A nanobody against a bacterial Tudor domain protein

The starting design is a nanobody that sets all three CDR loops against strands and loops of a bacterial hypervirulence associated TUDOR domain-containing protein. Every structure and binding effect described here is computed, not measured.

Target sequence: MAQQFAVGDHVRWNSEAGHVEGVIIRKHTKDVEFKGYVRHCSEADPQYEIKSDKTDHIAMHKGGALTKV

Starting nanobody: QLQLQESGPGLVKPSETLSLTCTVSGGSVSKRANLWGWIRQPPGKGLEWIGHILLHYLTEYNPSLENRVTISVDTSKNQFSLKLSSVTAADTAVYYCARFSDVTDGVADFGYRGQGTLVTVSS

The two are predicted to dock like this:
Amino acid sequence: MAQQFAVGDHVRWNSEAGHVEGVIIRKHTKDVEFKGYVRHCSEADPQYEIKSDKTDHIAMHKGGALTKV
Amino acid sequence: QLQLQESGPGLVKPSETLSLTCTVSGGSVSKRANLWGWIRQPPGKGLEWIGHILLHYLTEYNPSLENRVTISVDTSKNQFSLKLSSVTAADTAVYYCARFSDVTDGVADFGYRGQGTLVTVSS
Repeated sequence: MAQQFAVGDHVRWNSEAGHVEGVIIRKHTKDVEFKGYVRHCSEADPQYEIKSDKTDHIAMHKGGALTKV
Repeated sequence: QLQLQESGPGLVKPSETLSLTCTVSGGSVSKRANLWGWIRQPPGKGLEWIGHILLHYLTEYNPSLENRVTISVDTSKNQFSLKLSSVTAADTAVYYCARFSDVTDGVADFGYRGQGTLVTVSS
């Protein structure tokens, strides 16, 4: 089973700047517009908005890109 | 065992600010993974989400209330609070503080909540 996450989980992912960490602030199981593009989401394959620990940056990733830390 | 208790005035005059405090015991408001927030139930109506805070990361409010609502945390007292400005009779409701278990697609799941406190807006 693919790992799923909850809002409030602290996670790590890769960015252009290397490994970054942050906290999941929103979980989407339905299609949502993010930064001008529709992101396709389902209950089986959610996408997560993550706010970086150190900046105001918010990223969106599927669970496969995230590691709970 | 986690417990939440609402406190504050039960009667608020129109145009004034509704102010409530939630005292948390059996847990810590500063714990990173927790969503603290407020819901209310007007008489004869369903529950309405007011907003929540994920300390240091996100504060989110119901869009219908967002220009009048502030949620804040006092870690030294292990409390979080609600201020709702410019109240009218429509703001009369039972107010609950809560720890939400998760939020998916903007909908908060049931978690722990207090007993509720009736706030009446009346002259």

Numbering runs sequentially along each chain and follows no antibody scheme. In CDR1, Arg32 lies against target His10 and Val23, and Leu35 against target Val7. In CDR2, Leu54, Tyr57 and Leu58 cover target Gly8, Val23 and Ile25. Tyr57 also hydrogen-bonds to target Lys51 and Asp53, while Glu60 forms a salt bridge with target Arg26. In CDR3, Asp102 meets target Ala6 and Val7, and Thr104 and Asp105 follow the target segment from Lys27 to Lys30. Each round is compared with the parent sequence, the best design up to that point.

In round 1, D102S is computed to be about neutral and is not kept. The aspartate rests on target Ala6 and hydrogen-bonds to the Val7 backbone, whereas serine makes no lasting contact. Those interactions seem to contribute little in this parent.

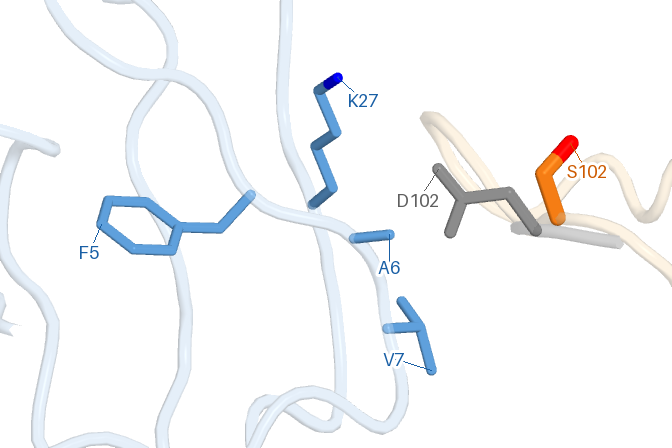
D102S near target Ala6, Val7 and Lys27, with the old side chain gray, the new one orange and target residues blue. These views use one predicted model apiece and draw its polar contacts as dashes; the text counts only contacts that most of the models share.

Round 2, T104D, underperforms badly in silico. Threonine lies against target Lys27 and Thr29, and the variant cannot be placed reliably. A nearby lysine is apparently not enough to make an acid welcome.

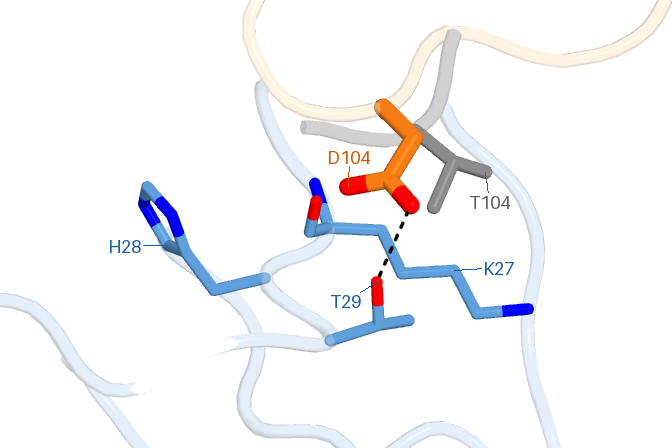
T104D beside target Lys27, His28 and Thr29.

D102F, in round 3, is computed to be strongly unfavorable and yields no dependable pose. Since serine gives up the hydrogen bond to target Val7 harmlessly, the bulky, nonpolar ring is the likelier problem.

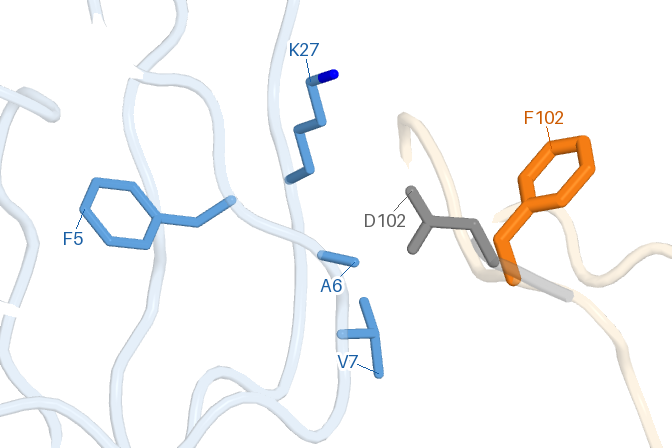
D102F near target Phe5, Ala6, Val7 and Lys27.

Round 4 pairs L54Y with D105T and underperforms by a wide margin in silico. In the parent, Leu54 touches target Gly8 and Val23, and Asp105 hydrogen-bonds to target Lys27, Thr29 and Lys30. The variant's placement is uncertain, and neither change can be blamed alone.

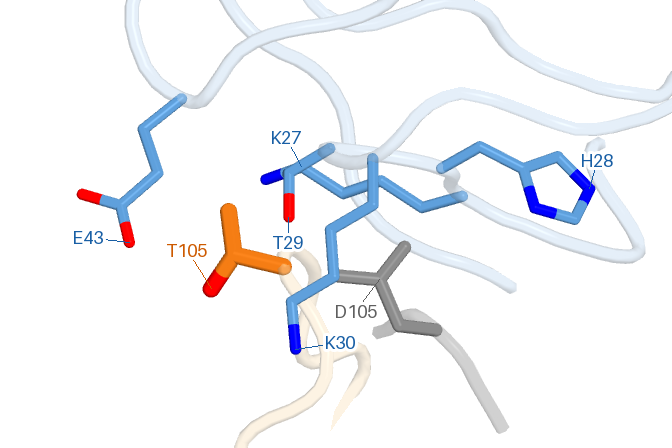
D105T laid onto the parent's pose, with target Lys27 through Lys30 and Glu43.

In round 5, D105R is computed to be highly unfavorable, leaving no trustworthy pose. A short carboxylate suits the backbone amides and hydroxyl around target Thr29 and Lys30. Arginine, a long, positively charged hydrogen-bond donor, probably cannot fill that role.

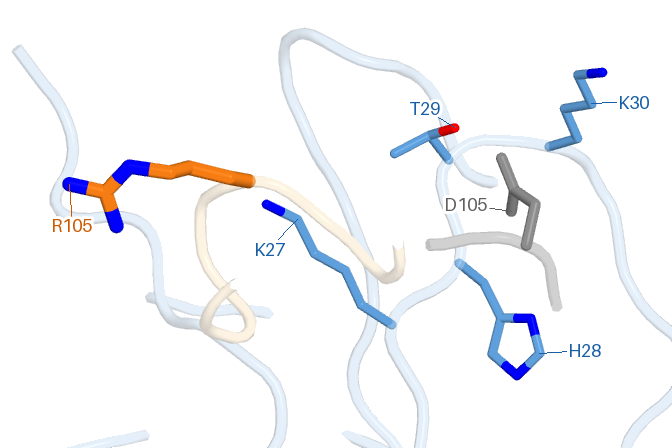
D105R laid onto the parent's pose, with target Lys27 through Lys30.

Round 6 combines V103F and T104Q, which together roughly match the parent in silico and are not retained. Phe103 only grazes target Val7, much as valine does. Gln104 trades threonine's packing for a hydrogen bond to target Thr29, while binder Asp105 loses its contact with target His28 and its bonds to the Lys27 and Thr29 backbones. Gains and losses may cancel.

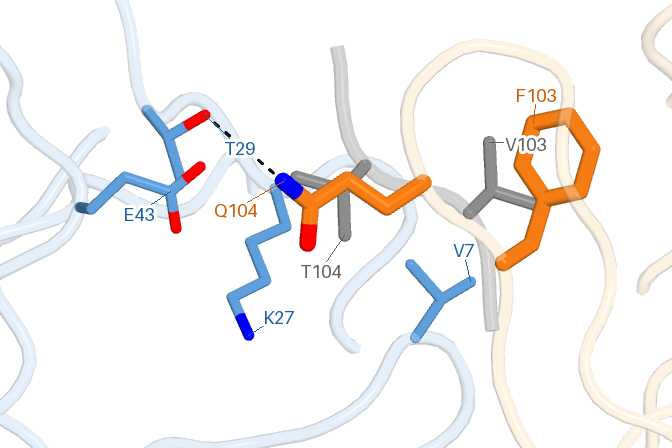
V103F and T104Q with target Val7, Lys27, Thr29 and Glu43.

E60Y, in round 7, greatly underperforms in silico. Tyrosine cannot reproduce the glutamate's salt bridge with target Arg26. That loss is a plausible cause, though no reliable pose is available to confirm it.

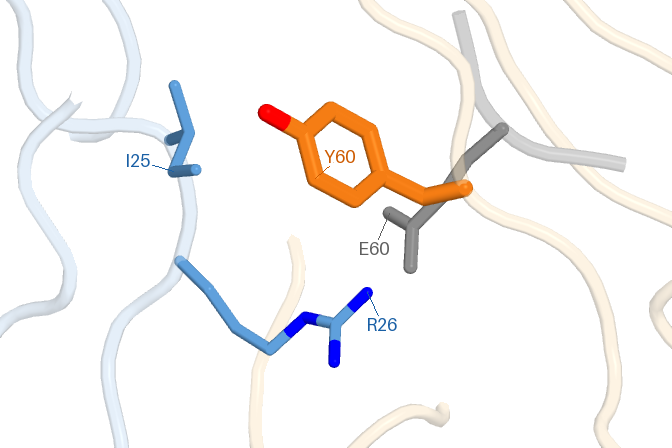
E60Y beside target Ile25 and Arg26.

Round 8 brings L54W, computed to be very unfavorable. Leucine fits against target Gly8 and Val23, and the tryptophan variant finds no convincing position. Its large ring may exceed the room along these strands.

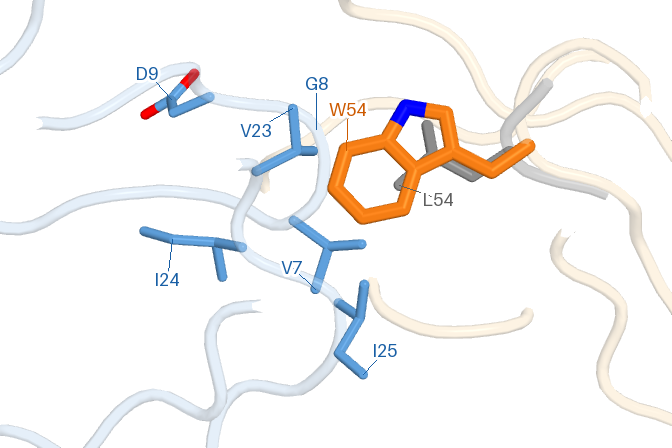
L54W laid onto the parent's pose, near target Gly8, Val23 and Ile25.

In round 9, V103I makes little computed difference, and valine stays. Both side chains merely brush target Val7 and Lys27, so the extra carbon seems to have little to engage.

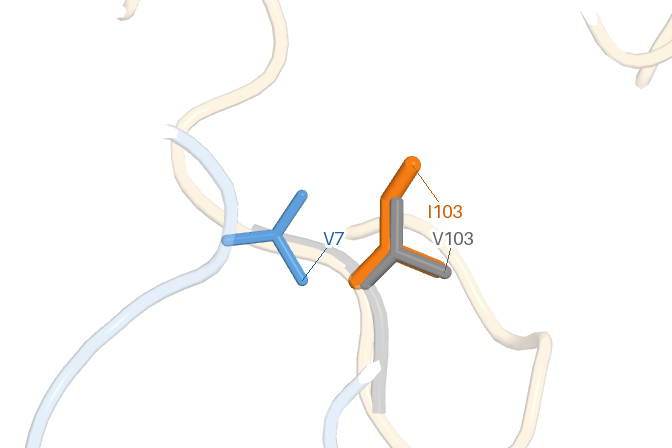
V103I next to target Val7.

Round 10 joins R32G to T104P and underperforms severely in silico, with no clear pose. Glycine removes the side chain lying on target His10 and Val23, while proline constrains the binder backbone beside target Lys27 and Thr29. Either or both could be responsible.

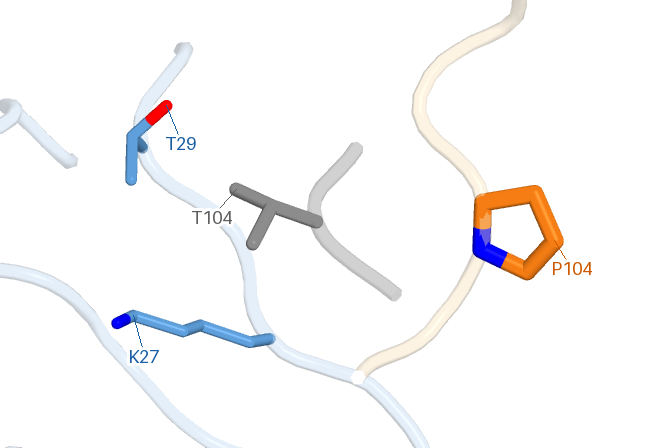
T104P laid onto the parent's pose, with target Lys27 and Thr29.

T104Q alone, in round 11, is computed to be unfavorable. Threonine's packing on target Lys27 and Thr29 gives way to an uncertain pose. The contrast with round 6 suggests that binder Phe103 compensates for glutamine there, although the contacts do not show how.

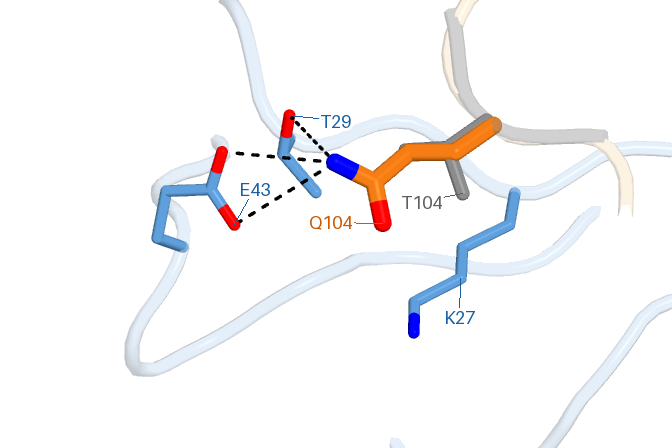
T104Q near target Lys27, Thr29 and Glu43.

In round 12, T104I greatly outperforms the parent in silico and is carried forward. Isoleucine keeps the contact with target Lys27 but not Thr29, and binder Asp102 gains a salt bridge to that lysine. Branched like threonine but wholly nonpolar, isoleucine may settle against the lysine's hydrocarbon stem and help orient its charged tip. This reading also fits the poorer results for aspartate and glutamine alone.

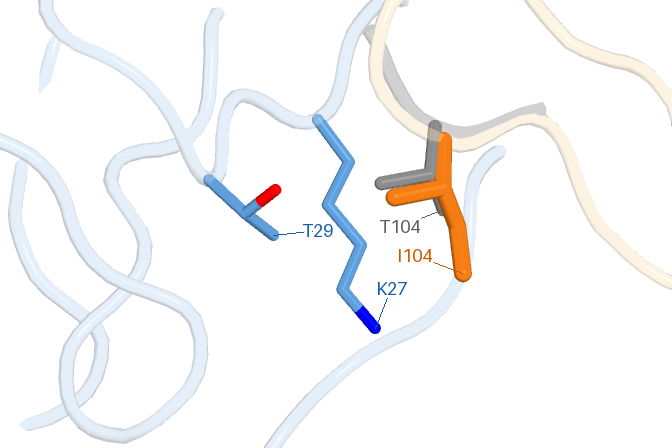
T104I beside target Lys27 and Thr29.

Round 13, A33G, is computed to be favorable and enters the parent sequence. Alanine skims target Gly8, and glycine skims both Val7 and Gly8. Such faint contacts explain little, but losing the methyl group may let CDR1 sit closer or bend more easily.

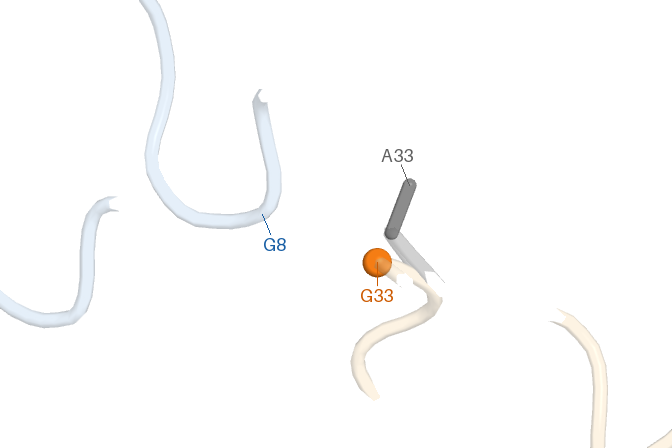
A33G next to target Gly8.

D105Q, in round 14, underperforms heavily in silico. Aspartate lies along target His28, Thr29 and Lys30, pairs backbone to backbone with Lys27 and hydrogen-bonds to Thr29. Glutamine holds none of these contacts steadily, suggesting that polarity cannot substitute for aspartate's length and charge.

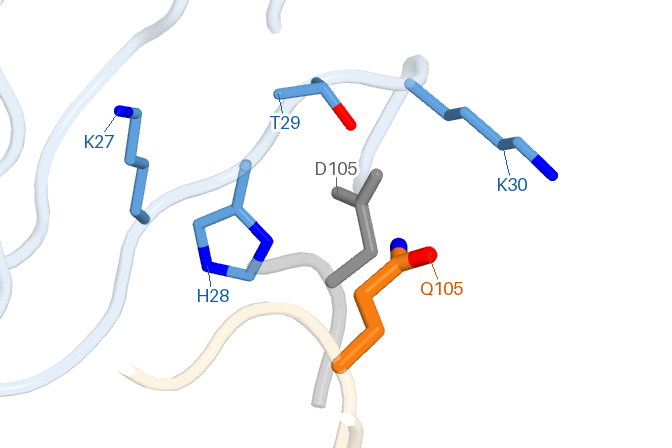
D105Q with target Lys27 through Lys30.

In round 15, G33K is computed to be strongly unfavorable. Lysine engages target Val7 and Gly8 no more than glycine does, and binder Arg32 loses its packing against target Val23. A long side chain here seems to disturb its neighbor, consistent with glycine's advantage over alanine.

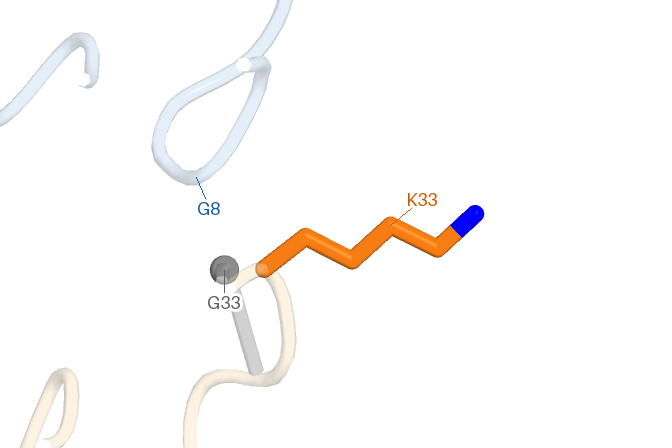
G33K next to target Gly8.

Round 16 couples D109L with F110L, and the pair outperforms the parent in silico. Both changes are kept. Neither position has a persistent target contact before or after, so the interface offers no explanation. An effect on CDR3 shape is possible, but the credit cannot be divided.

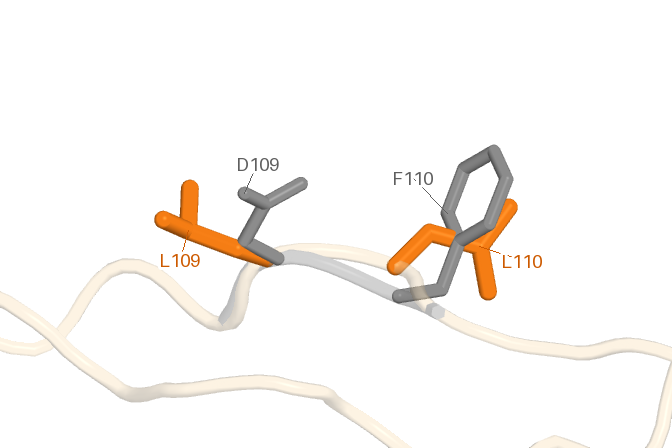
D109L and F110L, with no target residue close enough to draw.

R32K with D102S, in round 17, is computed to be unfavorable. Lys32 loses arginine's packing on target His10 and Val23, along with the hydrogen bond it makes to His10 in this parent. Ser102 gives up the target Ala6 contact, Val7 hydrogen bond and Lys27 salt bridge. Binder Val103 exchanges packing on target Val7 for a backbone bond to Lys27, and binder Tyr57 and Asp105 gain contacts, apparently without making up the loss. The neutral result for D102S predates the salt bridge, so R32K cannot be singled out.

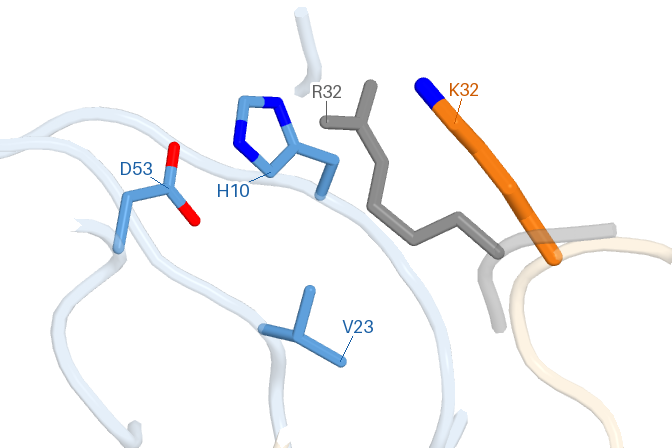
R32K near target His10, Val23 and Asp53.

In round 18, G111D comes out about level in silico and is not adopted. Neither residue makes sustained contact with the target, which may be why the added charge is tolerated.

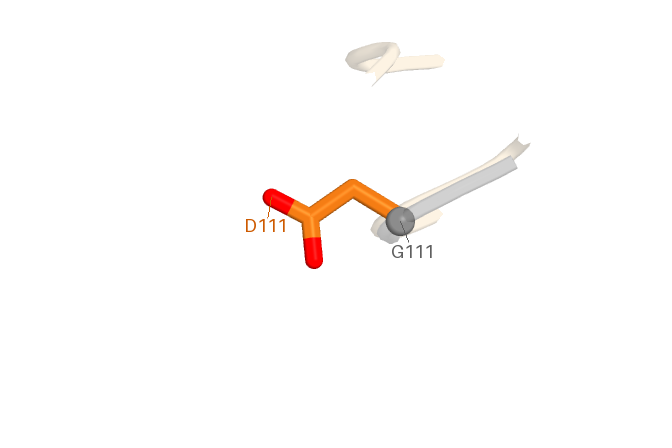
G111D, with no target residue close enough to draw.

The best design of the series carries A33G, T104I, D109L and F110L. It far outperforms the start in silico, and its interface is predicted with confidence.

Final nanobody: QLQLQESGPGLVKPSETLSLTCTVSGGSVSKRGNLWGWIRQPPGKGLEWIGHILLHYLTEYNPSLENRVTISVDTSKNQFSLKLSSVTAADTAVYYCARFSDVIDGVALLGYRGQGTLVTVSS

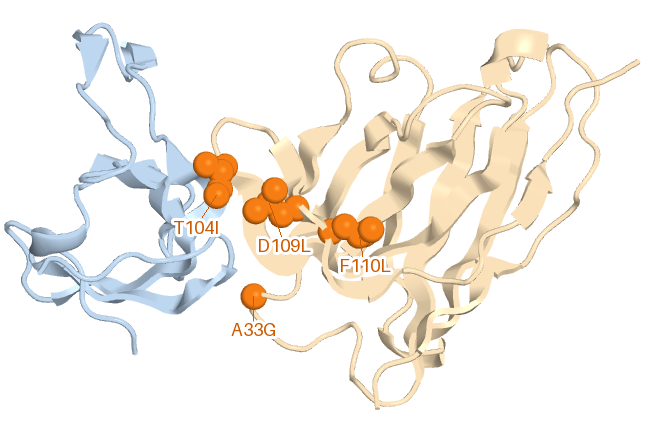
The final complex, with the target pale blue, the binder pale orange and side chains that differ from the start as orange spheres.

The predictions favor a binder that combines nonpolar packing with well-placed acids. Binder Leu35 and Val103 cover target Val7, Leu54 and Leu58 cover target Ile25, and Arg32 and Tyr57 lie on target Val23 while hydrogen-bonding nearby. Among the binder's acids, Glu60 pairs with target Arg26, Asp102 pairs with target Lys27, and Asp105 fits the target loop around Thr29, where every variant replacing it fares far worse.

They also favor a branched, nonpolar side chain at binder position 104, glycine at 33 and, taken together, leucines at 109 and 110. Positions 103 and 111 appear more forgiving. The changes to avoid are large aromatics at 54, 60 or 102, lysine at 33, and aspartate or an unaccompanied glutamine at 104. Arg32 is best retained, although the evidence for it comes only from paired changes.